# Mutating a minibinder against Neoptera pyridoxal kinase

The target is pyridoxal kinase from Neoptera.

Target sequence: MSSNIQHRVLSIQSHVVHGHVGNKSAVFPMQVLGFEVDPINSVQFSNHTGYKQGFKGQVLNEKELAEVYSGLVDNDLHKLYTHLLTGYVGNPTFLREIANILKSLRAVNKKLVYGK

Starting minibinder sequence: GVEKFTFKSYEELEKAALEILKEFKEKNPDDSDALFALFVVLWHMANALEDGASSATLIIDIEDGEVEYEIEYN

This is the structural model for those sequences.
């Protein structure tokens, strides 16, 4: 019995409760196209930052990103990814952790595709 | 052959994007990397339109799997 090749995206992007940004806008279209998508939300905000009354929420820092990713590694789930997708990252320490994750993903899948 | 799709708003792109992606997948069923790359291009175009671009143009050869894009600001 043949099995389908499973393409799985690790998607490290923003999330908003209301609106169309980052993971919120990217996950469903990728799923429709047949990708399995595992999102890490770099932020969880009520809305995008341009609203007159602002926004509320939480920001994932580089240590927390590393911790979440280490959970994937500890359970060998990092080996399942074929693609990495990231959005805009203005924080240099967070960007360095994304680079560490990319290196780790490619250590177990040398053909992993990175979309930034 | 090469096709051009010009979108002047996020909404125009959103309405067209999934059909373009599905056709690309049908013509390139074994090339998930190219499909992913096309998705990333459309995602960048959508972000640009939300951020004030006046238009975004997809330049695509679906049969050959070739993809380019242009962003225009007025």
């Amino acid at each position: 019995m043949s099995s389908n090749i499973q393409h799985r995206v690790l998607s490290i992007q923003s999330h908003v409760v209301h609106g169309h940004v980052g993971n919120k806008s990217a996950v469903f279209p990728m799923q429709v196209l047949g990708f399995e998508v595992d999102p890490i939300n770099s932020v969880q905000f009520s809305n995008h930052t341009g609203y007159k009354q602002g926004f509320k929420g939480q920001v994932l820092n580089e240590k927390e990103l590393a911790e979440v990713y280490s959970g994937l590694v500890d359970n060998d789930l990092h080996k399942l990814y074929t693609h990495l997708l990231t959005g805009y990252v203005g924080n240099p320490t967070f960007l360095r952790e994304i680079a560490n994750i990319l290196k780790s993903l490619r250590a177990v899948n040398k053909k992993l595709v990175y979309g930034k | 052959g090469v096709e051009k799709f010009t979108f002047k708003s996020y909404e125009e792109l959103e309405k067209a994007a999934l059909e373009i992606l599905k056709e690309f997948k049908e013509k390139n069923p074994d090339d998930s990397d190219a499909l992913f790359a096309l998705f990333v291009v459309l995602w960048h175009m959508a972000n640009a339109l939300e951020d004030g671009a006046s238009s975004a143009t997809l330049i695509i050869d679906i049969e050959d799997g070739e993809v380019e894009y242009e962003i225009e600001y007025n």

All structures and binding changes below are computed predictions, not laboratory measurements.

## Design 1: serine 32 to asparagine, histidine 44 to tryptophan

Mutating serine 32 to asparagine and histidine 44 to tryptophan leaves predicted affinity essentially unchanged. Both sit in the binder's second helix. Asn32 keeps serine's hydrogen bond and packing with target His7. Trp44 keeps the hydrogen bond to the backbone of target Lys116 and adds packing there, while binder Phe39 picks up target Leu33. The extra contacts bring no net gain, and the starting design remains the reference.

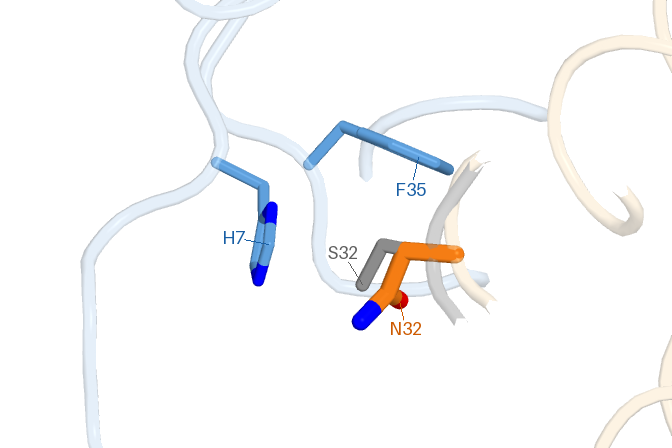
Serine 32 to asparagine beside His7 and Phe35, with the old side chain gray, the new one orange and target residues blue. Dashes in these pictures mark polar contacts in a single prediction; the text goes by what most predictions agree on, which may be fewer bonds.

## Design 2: tyrosine 10 to isoleucine, phenylalanine 36 to leucine

Together, tyrosine 10 to isoleucine and phenylalanine 36 to leucine are computed to be unfavorable. In the reference, Tyr10 of the first helix touches target His20, and Phe36 of the second nestles among target Val9, Phe35, His83, Leu85, Val113 and Gly115. With both rings gone, the binder cannot be placed reliably. Either loss could be responsible, and neither mutation is kept.

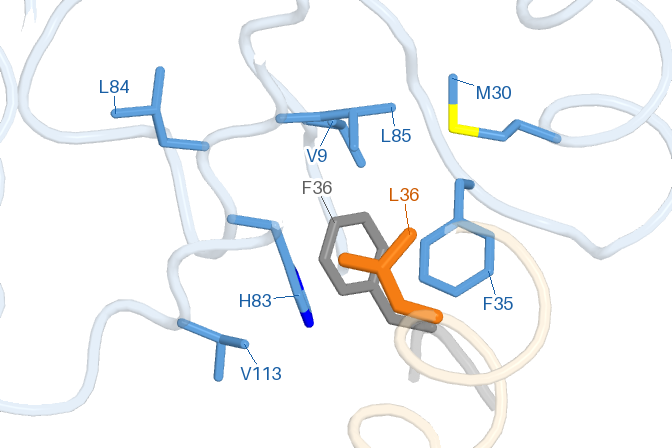
Phenylalanine 36 to leucine among target Val9, Phe35, His83, Leu85 and Val113.

## Design 3: lysine 25 to alanine, leucine 35 to proline

With lysine 25 to alanine and leucine 35 to proline, predicted affinity decreases. In the reference, first-helix Lys25 hydrogen-bonds to the backbone of target Leu33, and Leu35 rests against target Leu33 and Phe35. The mutant's position is uncertain. Alanine cannot make that bond and proline may distort the second helix, but their effects cannot be separated. Both are dropped.

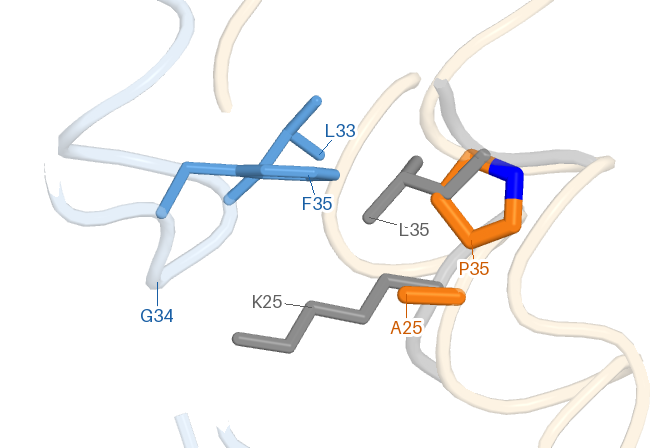
Leucine 35 to proline and lysine 25 to alanine near target Leu33, Gly34 and Phe35.

## Design 4: phenylalanine 39 to leucine

Phenylalanine 39 to leucine is predicted to diminish binding. The ring extends from the binder's second helix onto Ala26, Pro29 and Met30, a nonpolar patch on a target helix. Leucine is also hydrophobic but probably too small to cover it, and no dependable binding mode emerges. Phe39 stays.

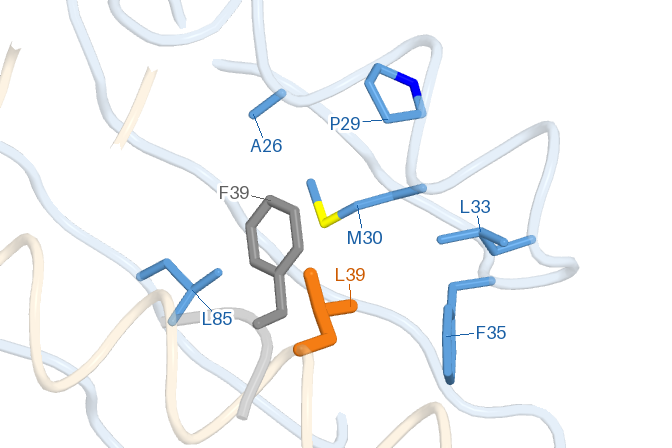
Phenylalanine 39 to leucine facing target Ala26, Pro29 and Met30.

## Design 5: aspartate 33 to glutamate

The predicted effect of aspartate 33 to glutamate is negative. Asp33, in the second helix, hydrogen-bonds to His83 and touches Val113, both on target strands. Glutamate preserves the charge, yet the modelled complex becomes unreliable. Its extra methylene may carry the carboxylate past the position that suits His83. The reference is unchanged.

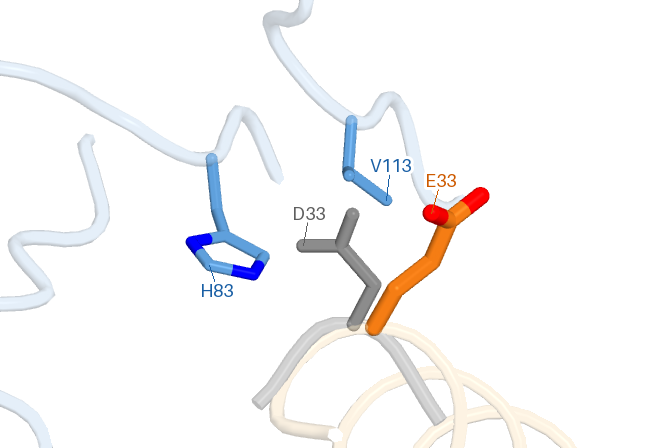
Aspartate 33 to glutamate beside target His83 and Val113.

## Design 6: alanine 37 to methionine

Mutating alanine 37 to methionine increases predicted affinity. Alanine makes no consistent target contact from this second-helix position, whereas methionine reaches target Val113. The added nonpolar contact plausibly explains the gain, which comes even though binder Tyr10 loses touch with target His20. This design becomes the reference.

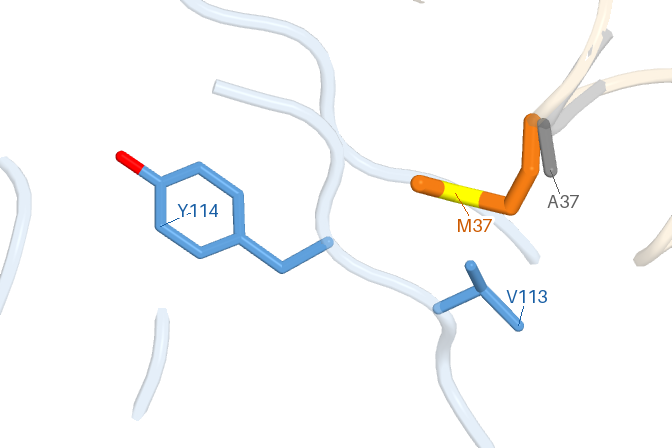
Alanine 37 to methionine near target Val113 and Tyr114.

## Design 7: aspartate 33 to glutamine

Aspartate 33 to glutamine is computed to be strongly unfavorable. Aspartate's contacts with target His83 and Val113 give way to a complex with no trustworthy arrangement. Glutamine is as long as glutamate and also lacks the charge, so both results suggest that this site prefers a short side chain, perhaps specifically an acidic one. Asp33 is retained.

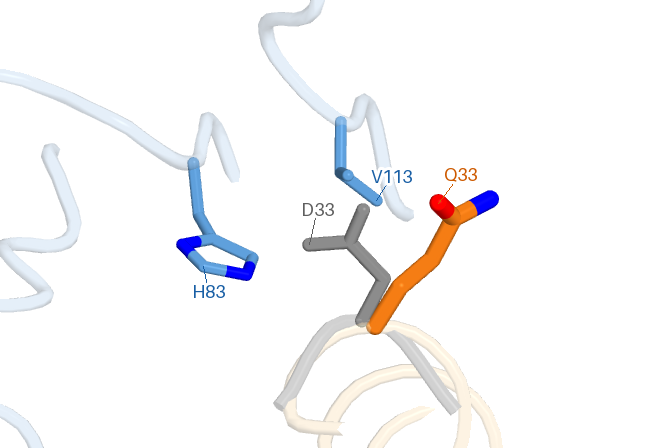
Aspartate 33 to glutamine next to target His83 and Val113.

## Design 8: serine 32 to alanine

Serine 32 to alanine is predicted to boost binding. Alanine gives up the hydrogen bond to target His7 but still lies against His7 and Phe35, and binder Leu35 gains contact with target Leu33. The bond appears dispensable, perhaps because a methyl group sits between these rings without the cost of stripping water from a hydroxyl. Ala32 joins the reference.

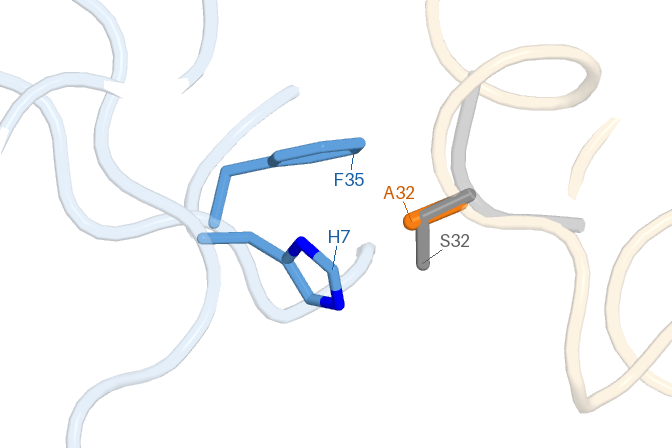
Serine 32 to alanine against target His7 and Phe35.

## Design 9: lysine 25 to tryptophan

Lysine 25 to tryptophan is inferior by the score. Lysine both bonds to the backbone of target Leu33 and packs against that residue, while tryptophan finds no lasting contact. Binder Phe39 gains contact with target Leu33, evidently without compensating. The rigid indole may fit this spot poorly, and the mutation is discarded.

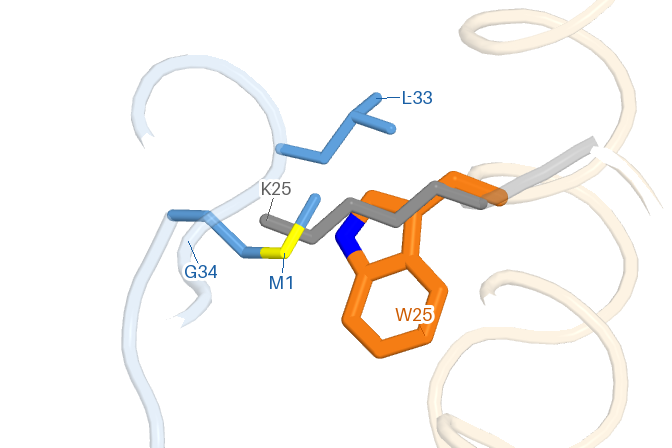
Lysine 25 to tryptophan near target Met1, Leu33 and Gly34.

## Design 10: tryptophan 43 to methionine

Predicted affinity increases with tryptophan 43 to methionine. From the second helix, tryptophan hydrogen-bonds to target Gln13 and touches Gln13, Gly22, Ser25 and Ala26. Methionine trades all of this for target Leu85, and binder Leu35 loses its contact with target Leu33. The contacts alone do not explain the gain, though a flexible chain may let the helix settle more comfortably. Met43 is carried forward.

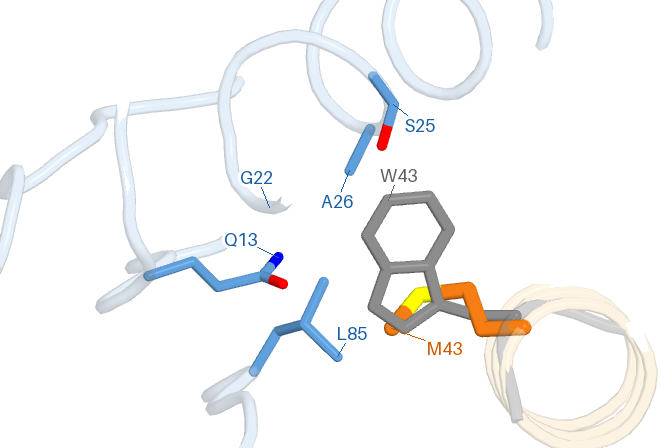
Tryptophan 43 to methionine among target Gln13, Gly22, Ser25, Ala26 and Leu85.

## Design 11: lysine 25 to leucine

Lysine 25 to leucine is computed to be roughly neutral. Leucine loses the backbone hydrogen bond but keeps the packing on target Leu33, which binder Leu35 also touches again. Since tryptophan loses both interactions and fares worse, aliphatic contact may matter more here than the bond. The reference keeps Lys25.

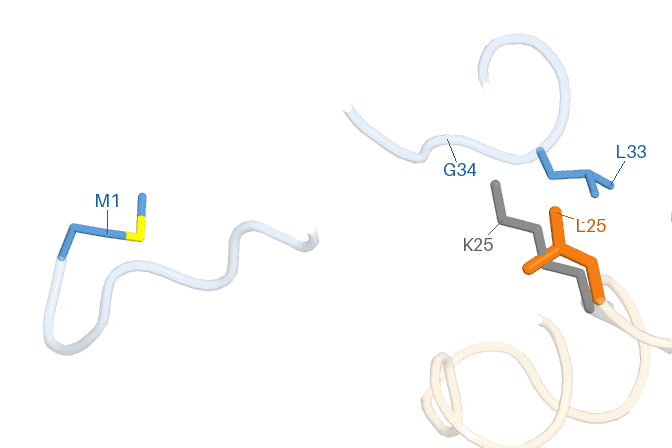
Lysine 25 to leucine beside target Met1, Leu33 and Gly34.

## Design 12: phenylalanine 36 to leucine

On its own, phenylalanine 36 to leucine sharply decreases predicted affinity. Leucine probably underfills the largely hydrophobic pocket around target Val9, Phe35, Leu85 and Val113, and the binder no longer docks convincingly. This suggests that the same mutation contributes to the loss in design 2, though it leaves the effect of Ile10 unknown. Phe36 stays.

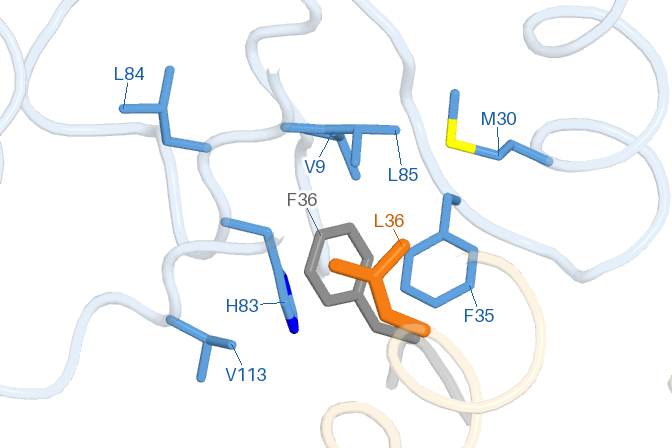
Phenylalanine 36 to leucine, with target Val9, Met30, Phe35, Leu85 and Val113.

## Design 13: alanine 17 to lysine, histidine 44 to asparagine

The combined predicted effect of alanine 17 to lysine and histidine 44 to asparagine is positive. In the first helix, Lys17 grazes target Ser25 and Pro29, where alanine has no stable contact. Asn44 preserves histidine's hydrogen bond to the backbone of target Lys116. These small differences do not reveal which mutation helps, and both enter the reference.

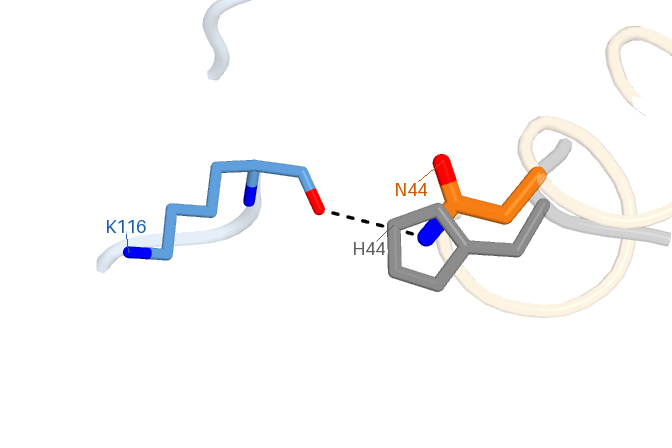
Histidine 44 to asparagine beside target Lys116.

## Design 14: lysine 17 to isoleucine

Lysine 17 to isoleucine is predicted to diminish binding. The light touch on target Ser25 and Pro29 disappears, and binder Met43 loses target Leu85. A shorter, branched side chain may lack the reach or subtly shift the helices. Lysine is kept, although this comparison does not establish its advantage over the original alanine.

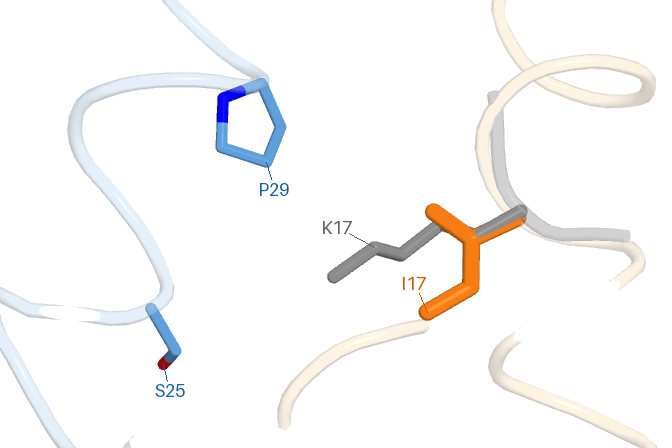
Lysine 17 to isoleucine near target Ser25 and Pro29.

## Design 15: valine 40 to isoleucine

Valine 40 to isoleucine is computed to be unfavorable. Valine, in the second helix, lies against target Gly115. Isoleucine keeps that contact and adds target Leu85, but binder Met37 loses target Val113. The extra carbon may wedge the helix away from the target strands, so Val40 remains.

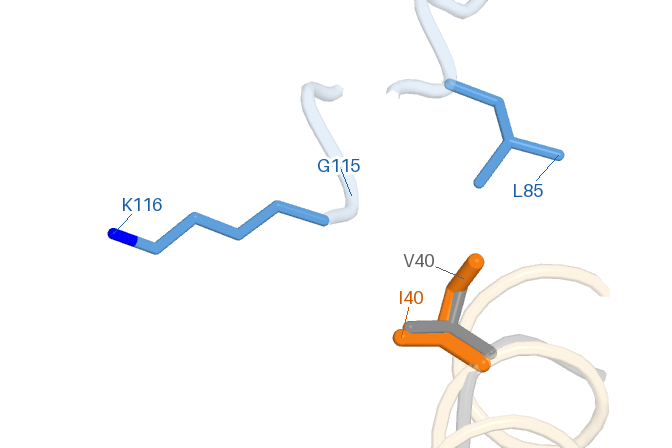
Valine 40 to isoleucine by target Leu85, Gly115 and Lys116.

## Design 16: glutamate 50 to arginine

Glutamate 50 to arginine makes no appreciable difference to predicted affinity. Late in the second helix, glutamate only brushes target Val21, whereas arginine hydrogen-bonds to the backbone of His20 in the same target loop. A bond at this edge may gain little in competition with water. The reference stands.

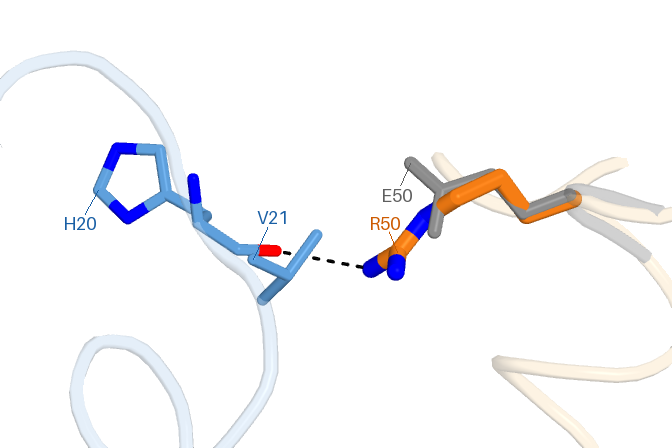
Glutamate 50 to arginine near target His20 and Val21.

## The final design

Design 13 is the best overall, far superior to the start by the score and with a confidently predicted interface. It carries Lys17, Ala32, Met37, Met43 and Asn44.

Final sequence: GVEKFTFKSYEELEKAKLEILKEFKEKNPDDADALFMLFVVLMNMANALEDGASSATLIIDIEDGEVEYEIEYN

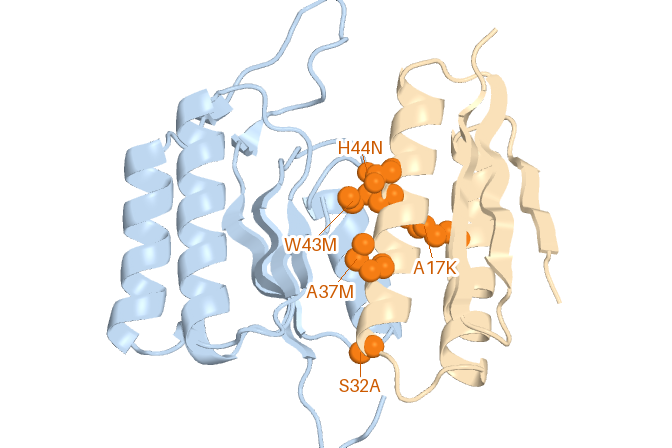
The whole final complex, with the target pale blue, the binder pale orange and side chains that differ from the start as orange spheres.

## What this target wants from a binder

The predictions favor a largely hydrophobic helix face anchored by two phenylalanines. Binder Phe36 fills the pocket around target Val9, Phe35 and Leu85, while Phe39 covers target Ala26, Pro29 and Met30. Beside them, the short, acidic Asp33 is preferred for bonding to target His83.

Around this core, the models favor small Ala32 against target His7, compact Val40 against target Gly115, and flexible methionines at 37 and 43 reaching target Val113 and Leu85. Binder Leu18, Leu21 and Leu35 extend the nonpolar surface over target Pro29, Leu33 and Phe35. Position 25 accepts lysine or leucine against target Leu33. Lys17 and Asn44 are favored as a pair, with Asn44 bonding to the backbone of target Lys116.

The predictions argue against shrinking either anchor to leucine, lengthening Asp33, enlarging Val40, or placing tryptophan at 25 or isoleucine at 17. Proline at 35 is suspect, though never tested alone. On this surface, fit appears to count for more than added contacts or hydrogen bonds.